# Nanobody design against a DUF721 domain-containing protein

The target was a DUF721 domain-containing protein from unclassified Candidatus Peregrinibacteria.

Target sequence: MPFVPLSTLIPKTAAKYALKETLEASWVVYQCTQILNTDFPQLASSLQVSRYKNKILTIQTQTACVAQEIKLNQANFAKALKQKGIIVNKISLKIGSK

Starting nanobody, numbered sequentially along the chain: EVQLVESGGGLVQAGGFLRLSCELRGSAVSKYVMAWFRQAPGKEREFVAGMDSETVYAEFVKGRFTISRDNAKSTVYLQMSSLKPEDTAIYFCARIDVSPDGGGGGNITYWGRGTQVTVSS

Structure prediction before any mutation:
């Protein structure tokens, strides 16, 4: 399934480029959240995909146990993201939403 | 609490026009990145248009849609013209909270319930 919305935008000024990055990040976070809800439904209330910038995806988790579950399944998650055209060089896991 | 209320969808003939509205309750739309996304049955949600002080559009729009806002009414609009059957979808309004530093904060997106647009051939 191709990632469509922001890959079709025409580069313009620096201000428009910043807007495009913001819109892309929002779309990526939405897609990542949908994949996590589908693949790890019992963890959905215990995590939040919070940021995508510079190919780094940040996921906040309530506990180290939740973070470990994501880490153990990282390859499958990365594969699902790649199938949607989302490139992630690193997944950053932040424990405790504080 | 964030509330986004979309309206203005409906059934329209190909070649026709519609204006979608999205009211942001409790805050001014000028403070956020506001966007429209759409989702046809069996397809993934896709970007249509977005704005802050600038505007950007998906390539498929090709000048047919215009995003705008009325800060006094706390409302963002999508003016749609030259509608095609391929534009049939649920259109979702989104508010995107962007960290001021751009590099260290998260982007939180709030979605509306969506409004159905159906374009008949």
């Amino acid at each position: 399934m191709p990632f469509v919305p922001l890959s079709t935008l025409i580069p313009k000024t620096a201000a428009k480029y910043a807007l495009k990055e913001t819109l892309e990040a929002s779309w990526v976070v939405y897609q990542c959240t949908q994949i996590l809800n589908t693949d790890f439904p019992q963890l959905a209330s215990s995590l939040q995909v919070s940021r995508y910038k510079n190919k780094i995806l940040t996921i906040q988790t309530q506990t180290a146990c939740v973070a470990q579950e994501i880490k153990l399944n990282q390859a499958n998650f990365a594969k699902a993201l790649k199938q949607k055209g989302i490139i992630v060089n690193k997944i950053s896991l932040k424990i405790g939403s504080k | 609490e964030v509330q986004l209320v979309e309206s203005g969808g409906g059934l329209v003939q190909a070649g026709g026009f519609l204006r979608l509205s999205c009211e942001l309750r409790g805050s001014a739309v000028s403070k956020y990145v506001m966007a429209w996304f759409r989702q046809a049955p069996g397809k993934e949600r896709e970007f249509v248009a977005g704005m802050d002080s600038e505007t950007v559009y998906a390539e498929f729009v090709k000048g047919r849609f215009t995003i705008s806002r009325d800060n006094a009414k706390s409302t963002v609009y999508l003016q749609m013209s030259s509608l095609k059957p391929e534009d049939t979808a649920i259109y979702f309004c989104a508010r995107i909270d962007v960290s001021p530093d751009g590099g260290g904060g998260g982007n939180i997106t709030y979605w509306g319930r969506g409004t159905q647009v159906t374009v008949s051939s």

All structures and binding effects described here came from computational prediction, not laboratory measurement.

Candidate 1. D52V and V56A in CDR2, with G102V in CDR3, ranked far lower than the starting design, which served as the first reference. D52 had rested against target L19 and V56 against L19, K20 and L23, while G102 had no lasting contact. The model could not place the mutant reliably. Trimming V56 may have uncovered the leucines, but its effect was not isolated.

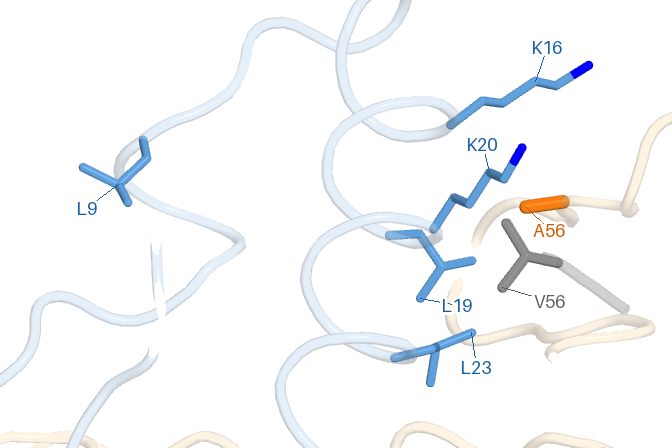
V56A near target K16, L19, K20 and L23, with the old side chain gray, the new one orange and target residues blue. The close-ups each come from a single predicted structure, whose polar contacts are dashed; the text counts only contacts that most of the models share.

Candidate 2. G104R in CDR3 left predicted affinity about the same. The glycine had grazed target R51, whereas the arginine lay against it and formed a backbone hydrogen bond. Bringing two positive charges together may have offset the added contact.

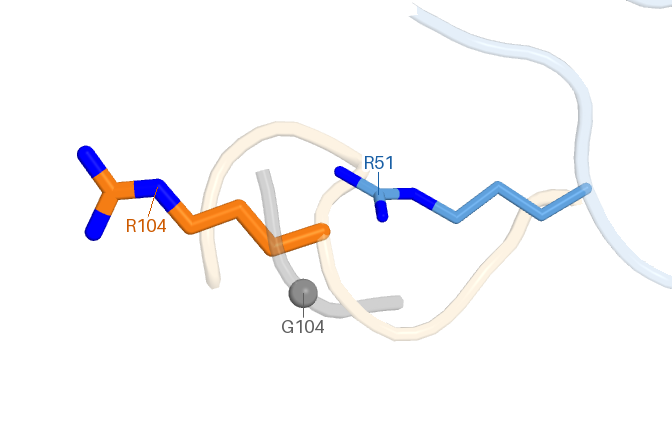
G104R beside target R51.

Candidate 3. With A58G in CDR2, the rank was essentially unchanged. Neither residue touched the target consistently, so the methyl group appeared dispensable. Binder V56 picked up a contact with target K16, to no evident benefit.

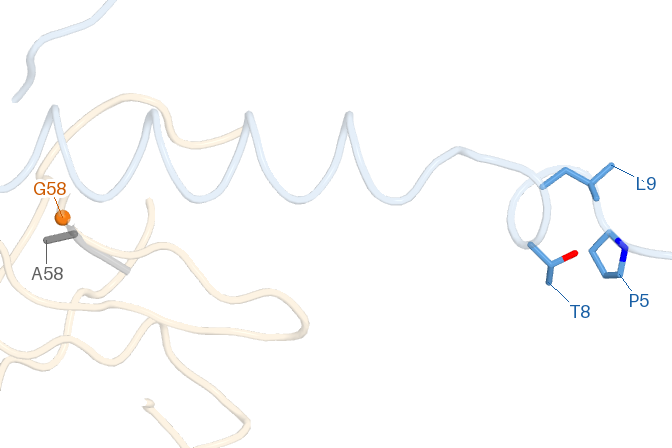
A58G with target P5, T8 and L9.

Candidate 4. P100D in CDR3 gave a better predicted binder and became the reference. Neither proline nor aspartate held a contact with the target, so the contacts did not explain the gain. Altered loop flexibility or a distant attraction to the positively charged target may have contributed.

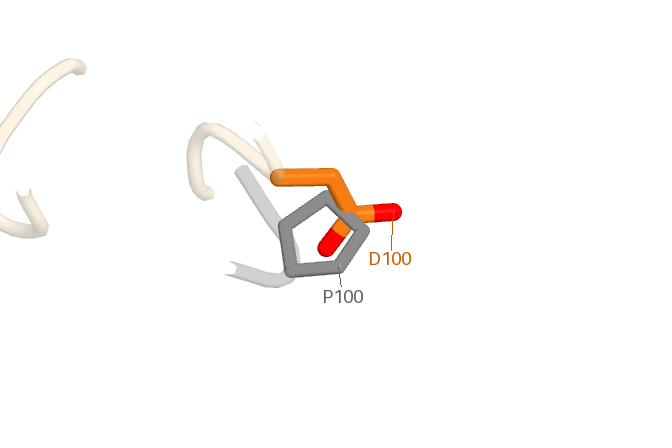
P100D, with no target residue close enough to be drawn.

Candidate 5. The CDR3 mutations G104V, G105N and N107D lowered predicted affinity. N107 had formed a backbone-to-backbone hydrogen bond with S50 in a target strand, but D107 only brushed T22 and S50. Position 105 lost its light contacts with target A25 and R51 to K53, and position 104 stayed peripheral. The loop seemed to have loosened from the strand, though no single mutation could be blamed.

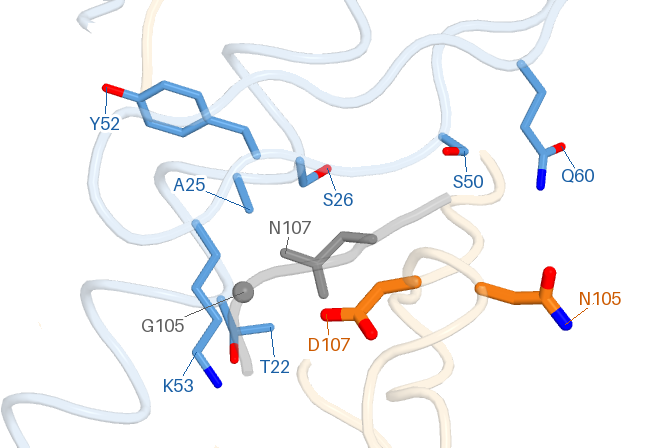
N107D and G105N near target T22, A25, S50, Y52 and K53.

Candidate 6. N107V in CDR3 was predicted to bind more tightly and replaced the reference. Valine kept the backbone bond to target S50 and added packing against the helical residues A25, S26 and V29. Binder G105 also gained a backbone bond with target Y52. A small branched hydrocarbon probably suited this largely nonpolar patch better than an amide, and valine's preference for an extended backbone may have helped the pairing.

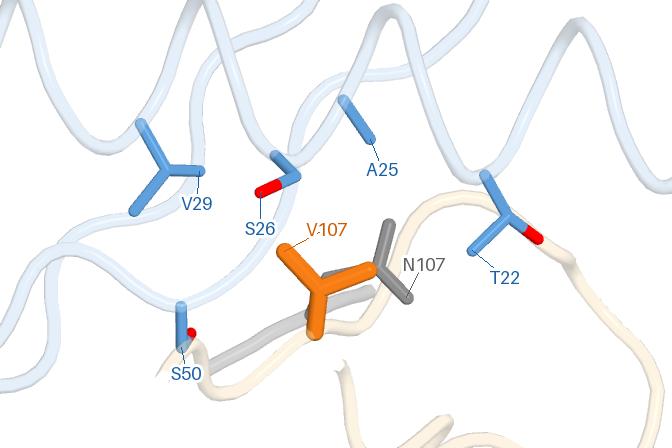
N107V among target T22, A25, S26, V29 and S50.

Candidate 7. G103M in CDR3 ranked level with the reference. A backbone hydrogen bond to target K53 gave way to methionine packing against R51, apparently an even trade.

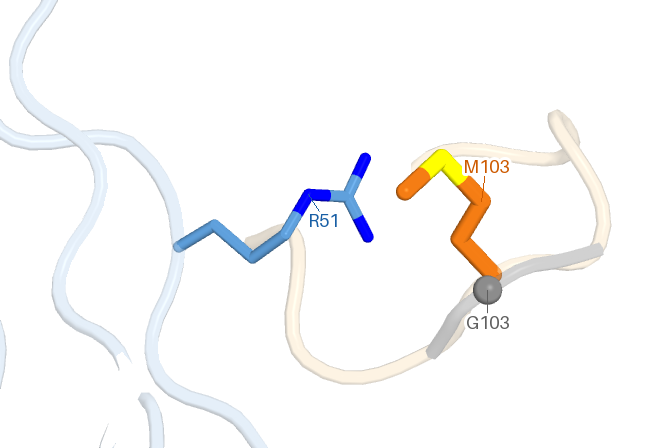
G103M beside target R51.

Candidate 8. V56I in CDR2 made little difference to predicted affinity. Isoleucine covered the same target residues as valine (K16, L19, K20 and L23), so the extra carbon fitted but reached nothing new. Framework R45 of the binder lost its backbone hydrogen bond to target W27, with no clear net cost.

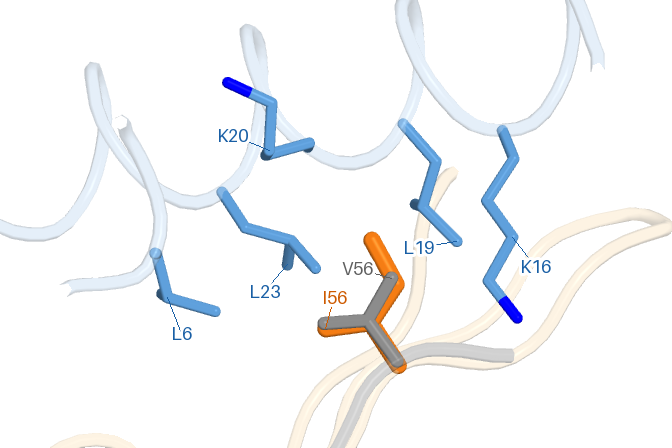
V56I against target K16, L19, K20 and L23.

Candidate 9. G104N, G106P and T109E, all in CDR3, together ranked higher and were carried forward as the reference. Where G106 had skimmed target S50 and R51, proline sat against helical T22 and A25. The backbone bond to target S50 now came from binder G105, and binder I108 gained contact with S26. These gains came despite losses: position 104 gave up its backbone bond to target R51, position 109 its hydrogen bond to S26, and binder V33 its contact with T22. Binder R45 traded its bond to target W27 and its contact with Y30 for packing on W27. The rigid proline may have fixed the loop in this arrangement, although the combination could not show which mutation mattered.

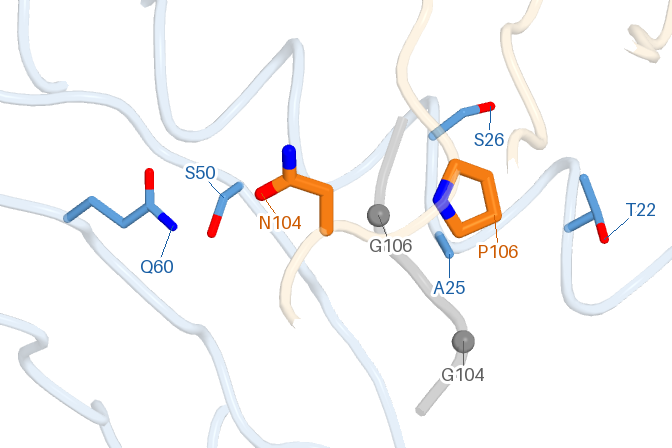
G106P and G104N near target T22, A25, S50 and Q60, with the old binder laid onto the new pose.

Candidate 10. Combining G103S, P106G and I108N in CDR3 produced a much poorer predicted binder. S103 and N108 made hydrogen bonds to target R51 and Q48, respectively, but the pose shifted. Position 106 no longer covered target T22 and A25, position 108 left S26, W27 and Y30, and binder G105 lost its bond to S50. Binder R45 moved to target Y30, and both it and W111 stopped packing on W27. The new polar contacts seemed a poor substitute for the lost nonpolar ones.

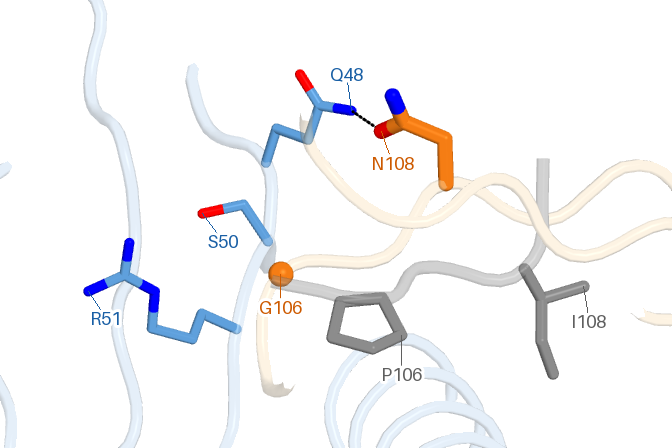
P106G and I108N near target Q48, S50 and R51, with the old binder laid onto the new pose.

Candidate 11. Predicted affinity held steady with V98T in CDR3. The two similarly shaped side chains both made only glancing contact with target T22, which probably explained why a hydroxyl was tolerated. Binder E54 gained a contact with target K12.

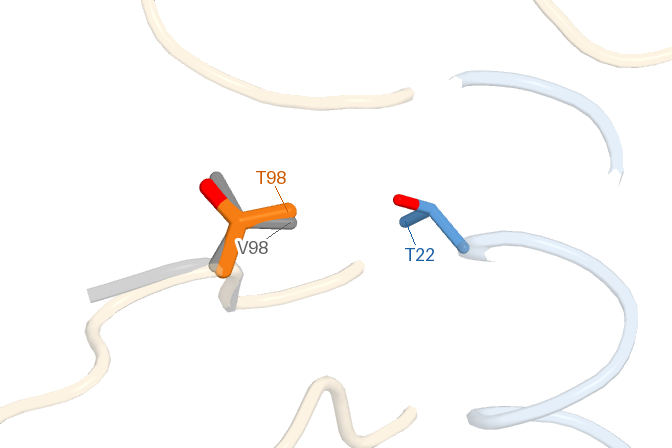
V98T near target T22.

Candidate 12. G50F in CDR2, with I96F and P106I in CDR3, was predicted to bind far more weakly. Binder G50 had lain just within reach of target L19 and L23, I96 against S26, and P106 against T22 and A25. No dependable pose emerged. The aromatic rings may have crowded the interface, but the proline was removed at the same time.

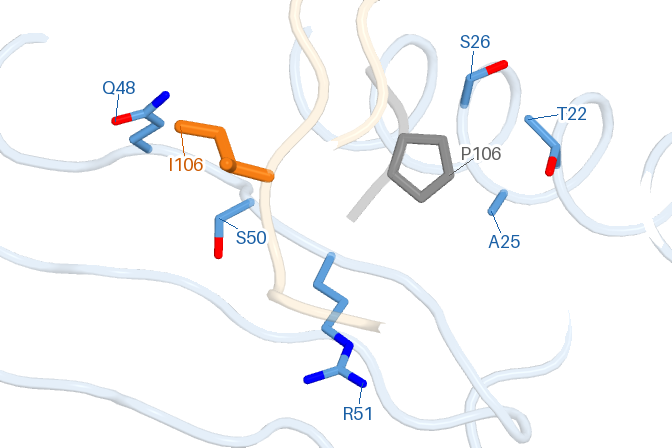
P106I near target T22, A25, S26 and S50, with the variant laid onto the earlier design's pose.

Candidate 13. D52G in CDR2 ranked about the same as the reference. Aspartate had packed against target L19, which glycine hardly reached. A charged group is an indifferent partner for leucine, so that contact probably contributed little.

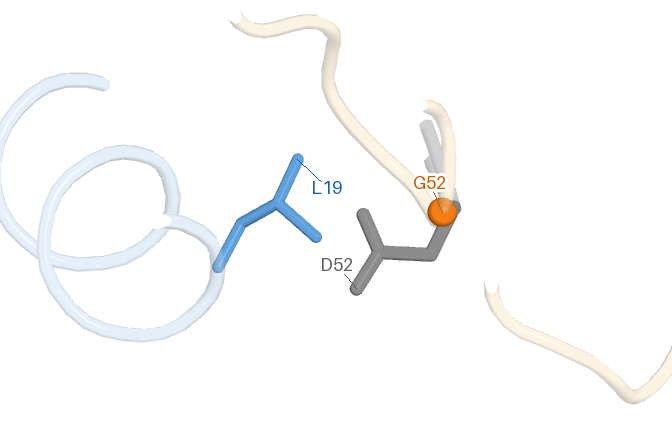
D52G beside target L19.

Candidate 14. G105W, P106G and V107A in CDR3 sharply lowered predicted affinity. Tryptophan kept the backbone bond to target S50 and spread over E21, T22, A25, R51 and K53. However, position 106 lost its packing on the helix and binder I108 came away from target W27 and Y30. Position 107, whose contacts had already become light in the reference, now only grazed target V29. The large new contact did not make up for the accompanying changes.

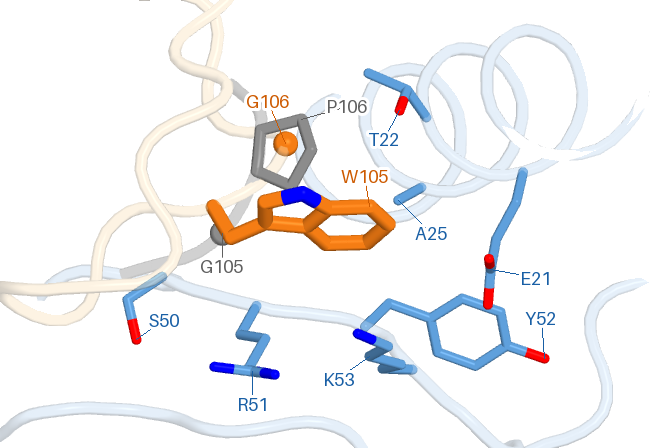
G105W and P106G among target E21, T22, A25, S50, R51 and K53.

Candidate 15. With G50V in CDR2 and V98Y and P106S in CDR3, the design ranked much lower. The original residues had all faced the target's helical surface, G50 and V98 lightly and P106 closely. The mutant's placement was too uncertain to assign contacts, leaving both added bulk and loss of the proline as possible causes.

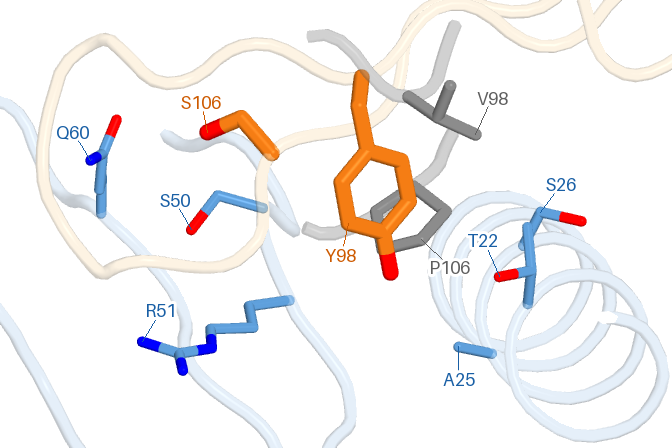
V98Y and P106S near target T22, A25, S26 and S50, with the variant laid onto the earlier design's pose.

Candidate 16. G105H in CDR3 gave a far poorer predicted binder. The backbone bond between glycine and target S50 was reduced to a faint contact. Glycine probably let the loop meet the strand most easily. A side chain did not always prevent that bond, since tryptophan had kept it in candidate 14, though with neighboring residues also changed.

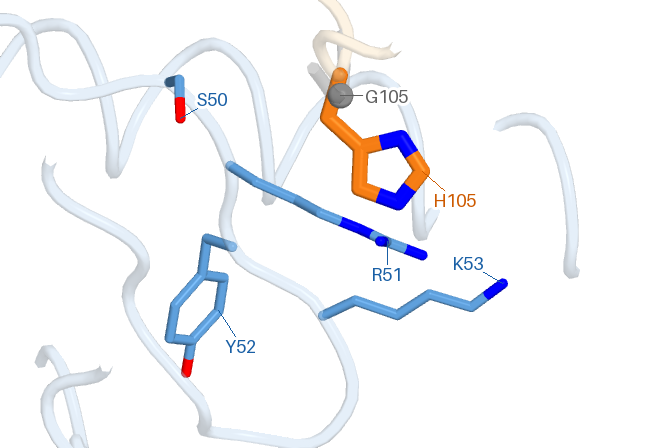
G105H near target S50, R51, Y52 and K53.

Candidate 17. P106G in CDR3 was predicted to bind much more weakly. Glycine formed a backbone hydrogen bond to target S26, but the packing on T22 and A25 disappeared, as did the bond between binder G105 and target S50. This single reversal showed that the reference depended on the proline, probably both as a nonpolar surface and as a brace for its neighbor. It could also account for much of the decline in candidates 10 and 14.

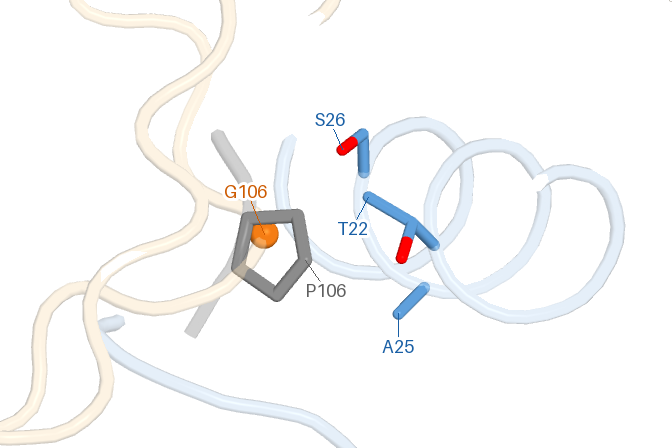
P106G beside target T22, A25 and S26.

Candidate 18. D52G in CDR2, with I96G and I108K in CDR3, ranked far lower. D52 had contacted target L19, I96 had met S26, and I108 had covered S26, W27 and Y30. The model found no convincing pose. Because D52G alone had been neutral, the likelier cause was the loss of one or both isoleucines, with lysine bringing a charge to an aromatic patch.

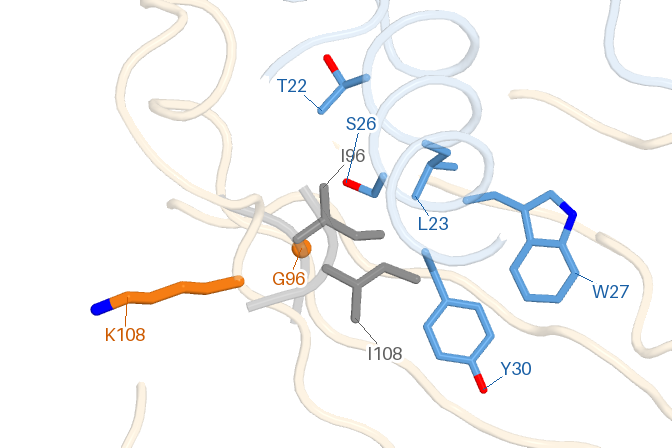
I108K and I96G near target T22, L23, S26, W27 and Y30.

The best design was candidate 9, carrying P100D, G104N, G106P, N107V and T109E. It ranked far higher than the starting nanobody, and its interface was predicted with confidence.

Final sequence: EVQLVESGGGLVQAGGFLRLSCELRGSAVSKYVMAWFRQAPGKEREFVAGMDSETVYAEFVKGRFTISRDNAKSTVYLQMSSLKPEDTAIYFCARIDVSDDGGNGPVIEYWGRGTQVTVSS

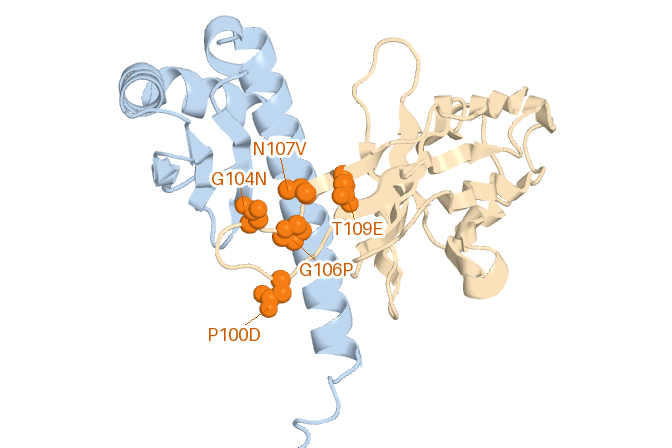
The whole final complex, with the target pale blue, the binder pale orange and side chains that differ from the start as orange spheres.

The predictions favored a binder that covered the target's helical surface with nonpolar side chains. Binder V33, F47 and V56 lay over target L19 and L23, and I96 met S26. Binder F37, R45, I108 and W111 gathered around target W27, with the last two also on Y30. At the edges, binder E44 formed a salt bridge with target K84, and T55 made a backbone hydrogen bond to K16. Most of these positions were never mutated alone, so their roles were inferred from the structures.

In CDR3, the clearest preferences were glycine at 105, pairing its backbone with target S50, and proline at 106, resting on T22 and A25. Valine at 107 and aspartate at 100 each raised predicted affinity when introduced, while the single mutations tried at 52, 56, 58, 98, 103 and 104 were neutral. The predictions argued against removing P106 or putting histidine at 105. Less certainly, because the evidence came from combinations, they also disfavored larger residues at 50, replacing I96, and polar or charged side chains at 108.